# Design review of a nanobody against 7,8-dihydroneopterin aldolase

Target, a bacterial 7,8-dihydroneopterin aldolase: MNTLRLKNMKIFAYHGVNNYEKKFGAEFQIDLEITYDNNKSFISDKLKDVINYEEVYVDVEYCVKENKYNLIEALAEEILNFIMLKYTVVETSVVRVRKPFAPIKGIFDNIEFEIAKKRSDYE

Starting nanobody: QVQLQESGGGLVQAGGSLRLSCAASGSISNAYFIGWYRQAPGKQRELVAAIWGSGRIDYANSVKGRFTISRDNAANTVYLQMNSLKPEDTAVYYCNVAIKLSSGKYKNYWGQGTQVTVSS

In silico complex, binder last:
């Protein structure tokens, strides 16, 4: 069982409940972790036998830019579902969405939502 | 409940063409995902072509320029036009439709598969 991690993908988009978030946007930070079993890649050393992380990045960027959600939870779920449906070799997926400059009275770096699903959640 | 039935498979010589059809028993116009997968003996099932609810189309690198996915929503049918077929395209081809339920979960519907055999 192998793990691929795309760490801290920075993507500008217009998610949020507040009017200023919807109008001006923000730079969201995304982590994706996927597990899969691909014994062929260790033997063949061929790109076609592994998950192409460049394609995965483009897919995540698509999900983030082509949607407009009020909640980062909904964005995270969309990314996760897209990955699980497109890449059937993936056994588990974890998506984390961080929202910098959260409009909350307090001292912290960001707000992060994490969602995880496994192949059994997709009959 | 949606039922899917593939047709159009068969034996074809290398370089030939086939057109696969997938007839759905219900509406697919609001599907989140429509895909053709294939599985050769001893290999994992792989995505060949997909249409997303947004209208985005994806192809596996091995079939780009040779295969075309399309759909006819009025006929509730999905197609896979396969040109310039190669022996490595030999597989069982499966149609898949994913529908987002009101619960937020996804229901996947699969066909029984249709055999495509490409002789050298």
């Amino acid at each position: 069982m192998n793990t691929l991690r795309l760490k801290n993908m920075k993507i500008f988009a217009y998610h949020g409940v507040n009017n200023y978030e919807k109008k001006f946007g923000a730079e969201f930070q995304i982590d994706l972790e996927i597990t899969y079993d691909n014994n062929k890649s260790f033997i063949s050393d061929k790109l076609k036998d592994v998950i192409n992380y460049e394609e995965v990045y483009v897919d995540v960027e698509y999900c983030v830019k082509e949607n407009k959600y009020n909640l980062i939870e909904a964005l995270a779920e969309e990314i996760l579902n897209f990955i699980m449906l497109k890449y059937t070799v993936v056994e588990t997926s974890v998506v984390r969405v961080r929202k910098p400059f959260a409009p909350i009275k307090g001292i912290f770096d960001n707000i992060e939502f994490e969602i995880a699903k496994k192949r059994s959640d997709y009959e | 409940q949606v039922q899917l039935q593939e047709s159009g498979g068969g034996l074809v010589q290398a370089g030939g063409s086939l057109r696969l059809s997938c007839a759905a028993s219900g509406s697919i116009s609001n599907a989140y995902f429509i895909g053709w997968y294939r599985q050769a003996p001893g290999k994992q099932r792989e995505l060949v072509a997909a249409i997303w609810g947004s209208g985005r189309i994806d192809y596996a690198n091995s079939v780009k320029g040779r295969f075309t996915i399309s759909r006819d929503n009025a006929a509730n049918t999905v197609y896979l036009q396969m040109n310039s077929l190669k022996p490595e395209d030999t597989a069982v081809y499966y149609c898949n439709v994913a529908i987002k339920l009101s619960s937020g979960k996804y229901k996947n519907y699969w066909g029984q598969g249709t055999q495509v055999t490409v002789s050298s």

The site is a mostly helical surface together with the target's C-terminal tail. At the start, binder Trp52 in CDR2 rests on target Phe82, Leu85 and Lys86, while binder Arg56 and Asp58 form salt bridges with target Asp59 and Lys86, respectively. Binder Tyr32 in CDR1 hydrogen-bonds to target Glu78, and CDR3 reaches target Asn81 and Glu123.

Residues are numbered sequentially along each chain, without an antibody numbering scheme. All structures are computed models, and all binding effects are predicted from them rather than measured.

1. The S54I variant is predicted to keep roughly the affinity of the starting design. Binder Ser54 hydrogen-bonds to target Tyr62, whereas isoleucine makes a nonpolar contact with the same residue. The two interactions appear to be worth about the same, and the mutation is not kept.

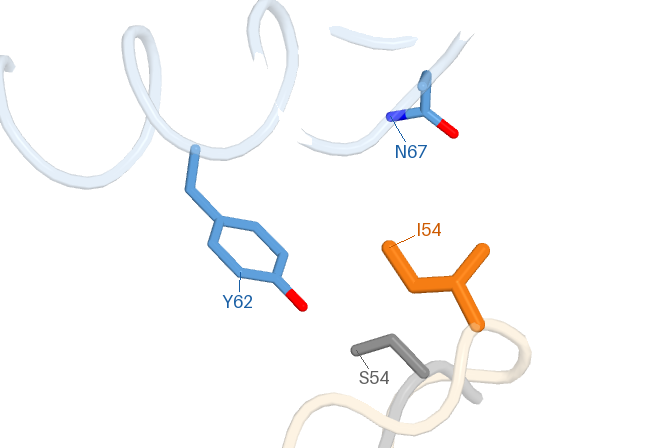
S54I beside target Tyr62 and Asn67, with the old side chain in gray, the new one in orange and target residues in blue. Only one of the repeated predictions is pictured each time, with dashes for its possible hydrogen bonds; the text follows the consensus of the predictions, so the two can differ.

2. Next to the starting design, the W52F/S103D variant is modelled to bind about equally well. The smaller ring at binder position 52 still meets target Phe82 but no longer reaches Leu85 or Lys86. Binder residue 103 makes no lasting contact in either form. The full reach of tryptophan seems dispensable in this setting, and the starting design stays.

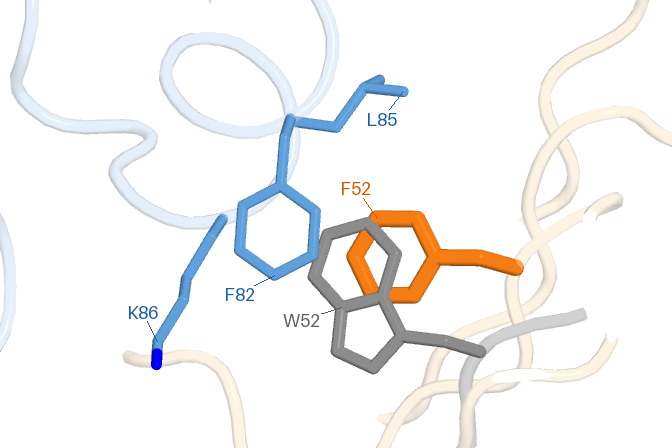
W52F near target Phe82, Leu85 and Lys86.

3. The W52L/Y106T variant shows essentially unchanged predicted binding. Binder Leu52 lies against target Tyr62 and Phe82, giving up Leu85 and Lys86. Binder Thr106 touches target Tyr122 in place of the tyrosine's hydrogen bond to Asn81, and binder Tyr32 loses its bond to target Glu78. The new contacts may offset the losses; neither mutation is carried forward.

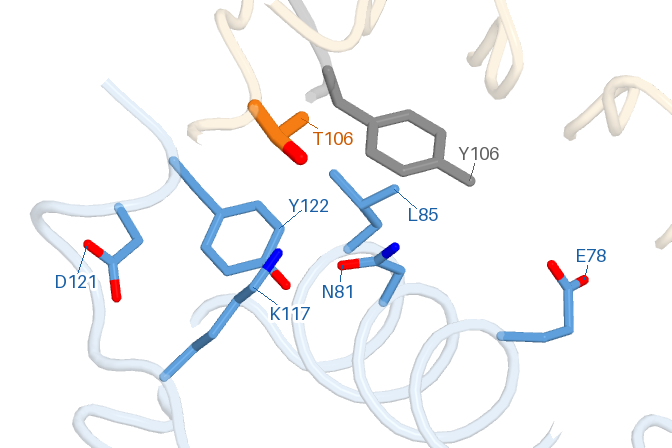
Y106T with target residues including Asn81, Leu85 and Tyr122.

4. The D58F/S102P variant is predicted to gain a great deal of affinity and becomes the best design so far. Binder residue 58 trades its salt bridge with target Lys86 for contact with the rings of Tyr62 and Phe82, while binder residue 102 has no stable contact before or after. Backbone hydrogen bonds appear from binder Ile57 to target Tyr62 and from binder Tyr106 to target Glu123, although binder Tyr32 loses contacts. Burying an aromatic patch plausibly outweighs a salt bridge, but proline may also help by stiffening CDR3, and the two effects are not separated.

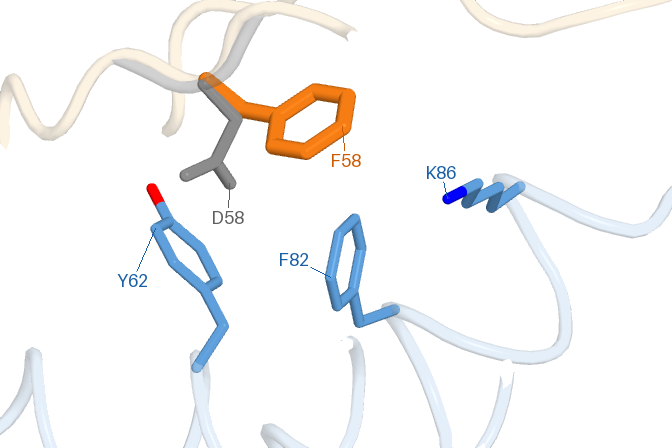
D58F with target Tyr62, Phe82 and Lys86, the old binder superimposed on the new pose.

5. Compared with the best design so far, the F33L/I57V variant is expected to bind worse. Binder residue 33 still touches target Leu85, and the backbone of binder residue 57 still bonds to target Tyr62. Elsewhere, binder Tyr32 regains target Glu78 and Leu85, while binder Trp52 leaves Leu85. These contacts do not explain the decline, and both mutations are dropped.

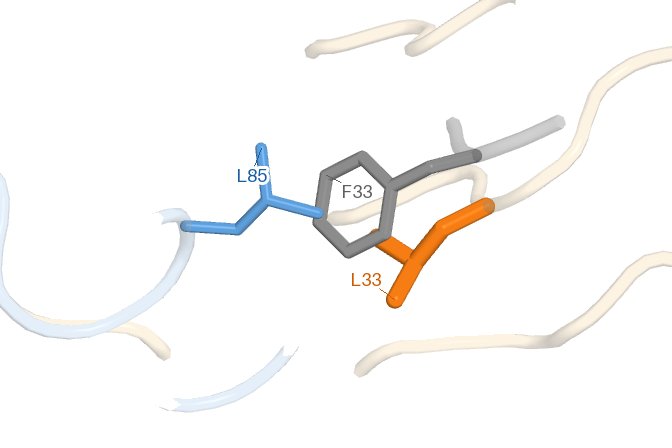
F33L next to target Leu85.

6. The Y106I variant shows improved predicted binding and is carried forward. Binder Tyr106 hydrogen-bonds to target Glu77 and Asn81. Isoleucine gives up those bonds but still sits against target Asn81 and Tyr122 and keeps the backbone pairing with Asp121 and Glu123. Binder Phe33 and Leu47 now reach target Phe82, and binder Trp52 bonds to target Tyr62. The hydroxyl's bonds may not repay the cost of removing it from water, which would favor a nonpolar side chain.

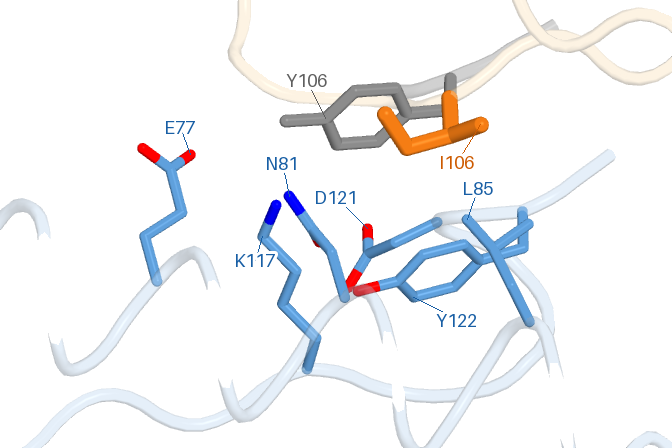
Y106I among target residues including Glu77, Asn81, Asp121 and Tyr122.

7. The I106W/N108E variant is predicted to lose much of its affinity and is discarded. Binder Trp106 adds contacts with target Lys117 and Asp121, but both mutated positions lose their backbone pairing with target Glu123. Binder Phe33 and Leu47 also leave target Phe82. The bulky indole may displace the tail, or the new glutamate may be repelled by that acidic segment; either could account for the loss.

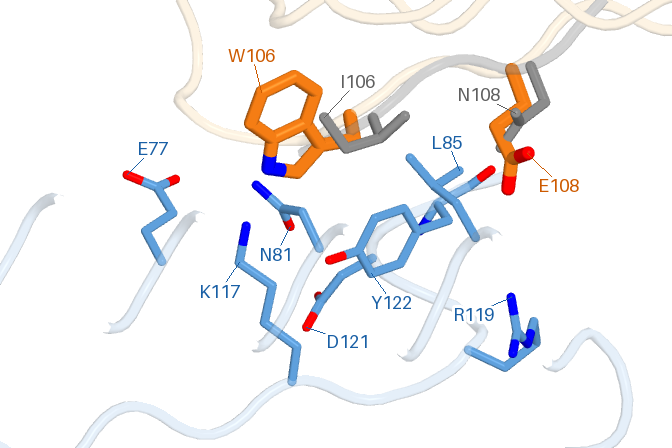
I106W/N108E with target residues including Asn81, Lys117, Asp121 and Tyr122.

8. Next to the best design so far, the Y32F/G104R variant binds worse in the models and is not kept. Binder Phe32 stays against target Asn81 and Leu85 but lacks the hydroxyl that bonds to Glu78 and Asn81. Binder Arg104 retains glycine's backbone bond to target Lys117, and binder Ile106 slips off target Asn81. The missing hydroxyl is a likely cause, though it is not tested alone.

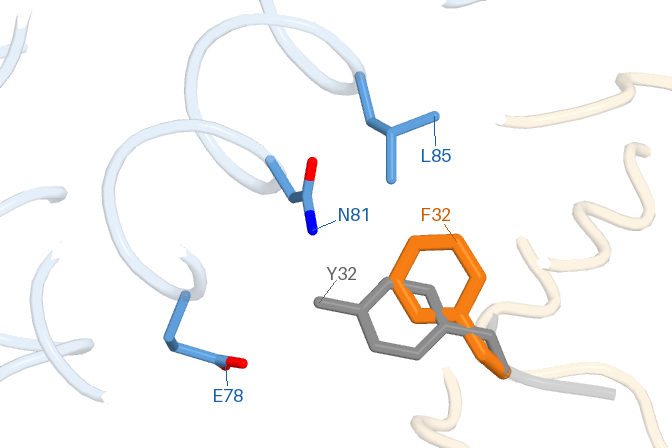
Y32F facing target Glu78, Asn81 and Leu85.

9. The S54V/R56S/N108Q variant shows stronger computed binding and becomes the best design so far. Binder Ser56 keeps arginine's contact with target Glu66 and hydrogen bond to Asn67, but gives up Tyr62 and a salt bridge with Glu78. Binder Val54 only grazes target Asn67. Binder Gln108 preserves the backbone pairing with target Glu123 and, being longer than asparagine, also reaches Leu85 and bonds to the Tyr122 backbone. A salt bridge forms between binder Lys105 and target Glu123. A firmer hold on the tail may explain the gain, but no single mutation can be credited.

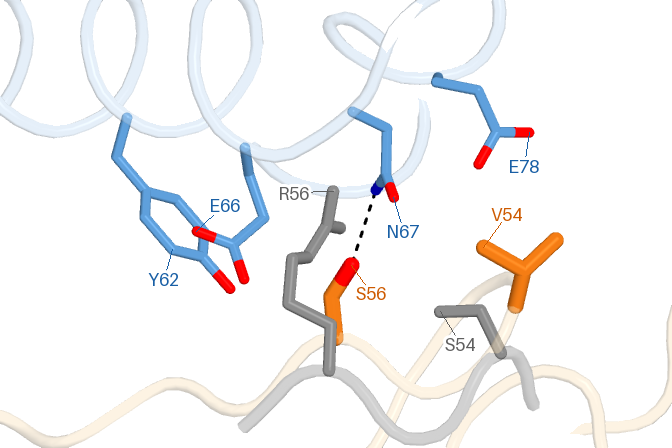
S54V/R56S near target Tyr62, Glu66, Asn67 and Glu78.

10. The Y32N variant is expected to lose affinity. Binder Tyr32 lies against target Glu78, Asn81 and Leu85 and hydrogen-bonds to Glu78 and Asn81, whereas asparagine holds no consistent contact. Although polar, it is probably too short to span the gap. This single mutation shows the tyrosine's contribution directly, and Tyr32 stays.

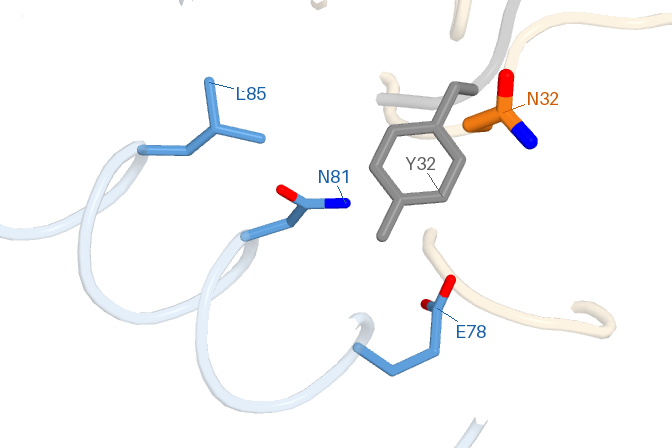
Y32N opposite target Glu78, Asn81 and Leu85.

11. Against the best design so far, the Y32K/S56Y/K107R variant is predicted to bind far worse and is set aside. Binder Lys32 loses all of the tyrosine's contacts, despite a charge that might suit target Glu78. Binder Tyr56 bonds to the backbone of target Glu66, and binder Arg107 adds a salt bridge with target Glu123, but binder Trp52 and Gln108 lose their bonds to target Tyr62 and Tyr122, respectively. Removing Tyr32 probably contributes, and the other mutations may deepen the loss.

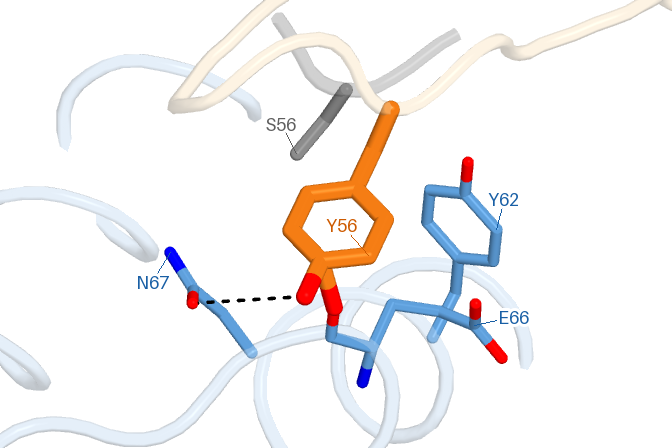
S56Y alongside target Tyr62, Glu66 and Asn67.

12. The I106F variant shows about the same predicted binding. Binder Phe106 reproduces isoleucine's contacts with target Asn81 and Tyr122 and its backbone pairing with the tail, though the salt bridge from binder Lys105 to target Glu123 disappears. The position seems to accept either a branched or an aromatic nonpolar group. Ile106 is retained.

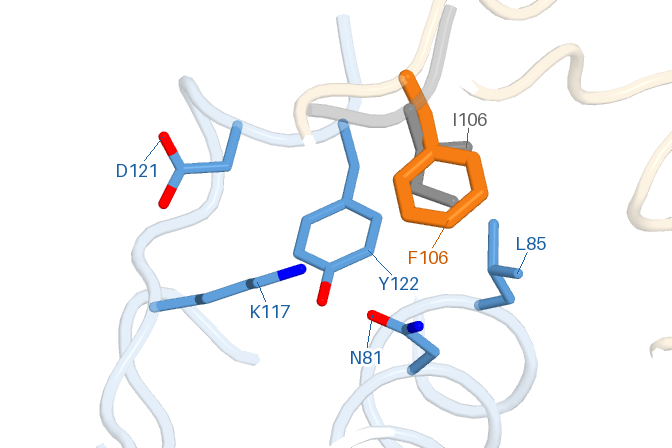
I106F with target residues including Asn81, Asp121 and Tyr122.

13. The S56Y/F58S variant is predicted to suffer a large loss of affinity and is dropped. Binder Phe58 nestles against target Tyr62, Phe82 and Lys86, and serine keeps none of these contacts. Binder Tyr56 moves from target Glu66 and Asn67 onto Tyr62 and Phe82, yet binder Leu47 loses target Phe82 and binder Trp52 loses target Tyr62. This suggests that a ring at position 58 organizes the aromatic cluster in a way that one at 56 cannot.

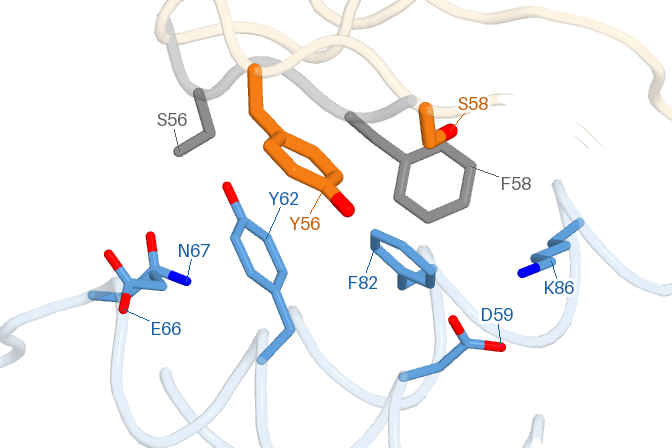
S56Y/F58S with target residues including Tyr62, Glu66, Phe82 and Lys86.

14. Relative to the best design so far, the W52F/S56Y variant is modelled to bind worse and is not adopted. Binder Phe52 keeps target Glu78 and Phe82 but loses Cys63 and Tyr62, including the hydrogen bond. Binder Tyr56 touches target Glu66 and Asn67 without serine's bond to Asn67. Since W52F is tolerated in variant 2, either tryptophan matters more in this altered interface or Tyr56 carries the cost.

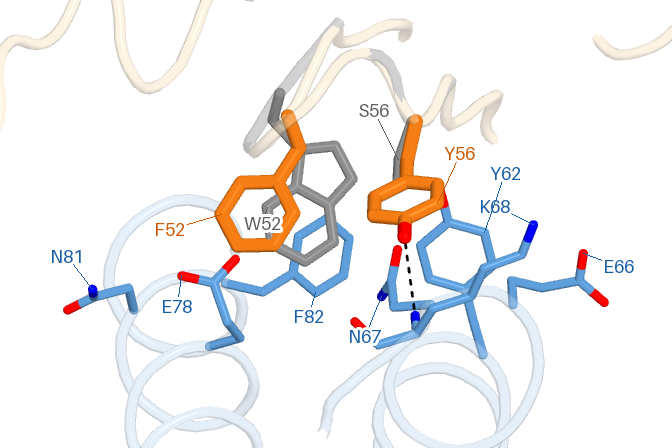
W52F/S56Y with target residues including Tyr62, Asn67, Glu78 and Phe82.

15. The G104T variant shows no clear change in computed binding. Binder residue 104 bonds to target Lys117 through its backbone, which threonine can do as well as glycine. The added side chain gains no contact, and Gly104 stays.

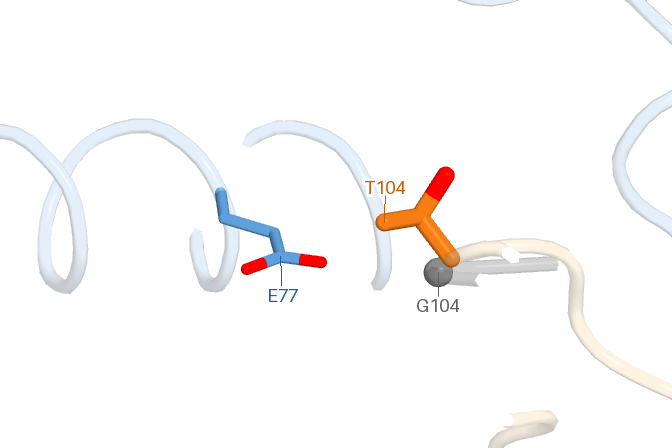
G104T near target Glu77.

16. The Y32L variant is predicted to lose affinity and is not kept. Binder Leu32 only brushes target Asn81 and Leu85 and cannot make tyrosine's hydrogen bonds. The bonds from binder Trp52 to target Tyr62 and from binder Gln108 to target Tyr122 also go, despite some new packing elsewhere. Hydrophobicity alone appears insufficient at position 32.

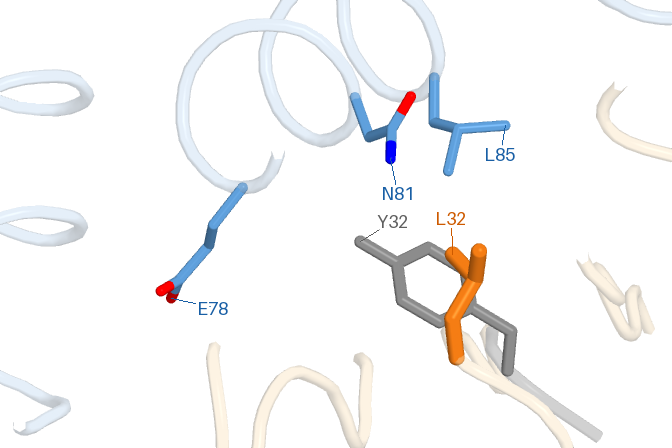
Y32L beside target Glu78, Asn81 and Leu85.

17. Next to the best design so far, the G104N variant is expected to bind about equally well. Binder Asn104 keeps the backbone bond to target Lys117 and adds nothing further. As with threonine, the side chain seems to matter little, and glycine is retained.

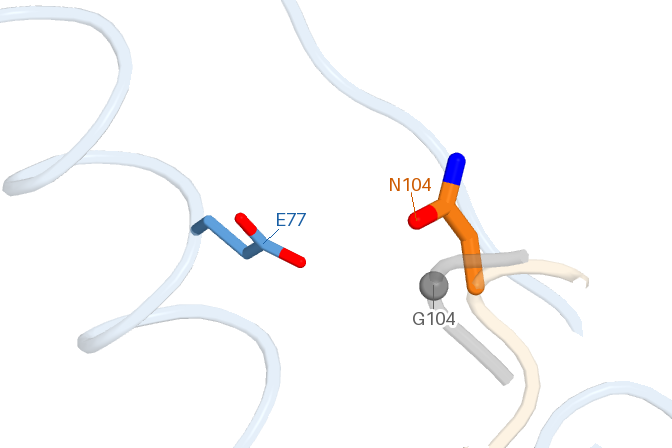
G104N with target Glu77.

18. The Y32L/W52V/I57W variant shows reduced predicted binding and is discarded. Binder Leu32 again makes only glancing contact. Binder Val52 still meets target Tyr62, Glu78 and Phe82 but loses Cys63 and the bond to Tyr62, and binder Trp57 loses the backbone bond to that same tyrosine. Y32L is unfavorable by itself, so the effect of the other mutations is uncertain.

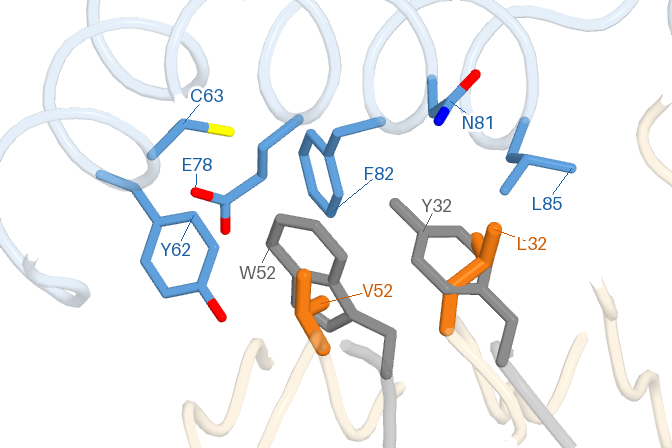
Y32L/W52V with target Tyr62, Cys63, Glu78, Asn81, Phe82 and Leu85.

The best design overall is variant 9, which carries S54V/R56S/D58F/S102P/Y106I/N108Q. It is predicted to bind far better than the starting nanobody, and its interface is modelled with confidence.

Final nanobody: QVQLQESGGGLVQAGGSLRLSCAASGSISNAYFIGWYRQAPGKQRELVAAIWGVGSIFYANSVKGRFTISRDNAANTVYLQMNSLKPEDTAVYYCNVAIKLPSGKIKQYWGQGTQVTVSS

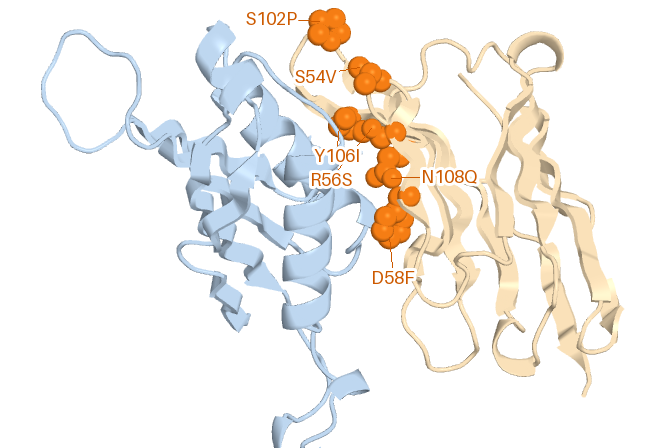
The final complex, with the target in pale blue, the binder in pale orange and side chains that differ from the start as orange spheres.

The predictions favor a binder that covers target Tyr62 and Phe82 with aromatic and aliphatic side chains, here Phe58, Trp52 and Leu47. They also favor tyrosine at binder position 32, whose ring reaches target Leu85 while its hydroxyl bonds to Glu78 and Asn81. Binder Lys100 pairs with target Glu77 and Glu78, though its value is untested.

Along the target's tail, the models favor backbone pairing with Asp121 and Glu123, supported by isoleucine or phenylalanine at binder position 106. Binder Gln108, Ser56 and Val54 are favorable as a group, while position 104 accepts glycine, threonine or asparagine.

The predictions argue against replacing binder Tyr32. On the less direct evidence of combined mutations, they also disfavor removing the ring at 58, placing tyrosine at 56, shrinking Trp52 once it bonds to target Tyr62, and pairing tryptophan at 106 with glutamate at 108.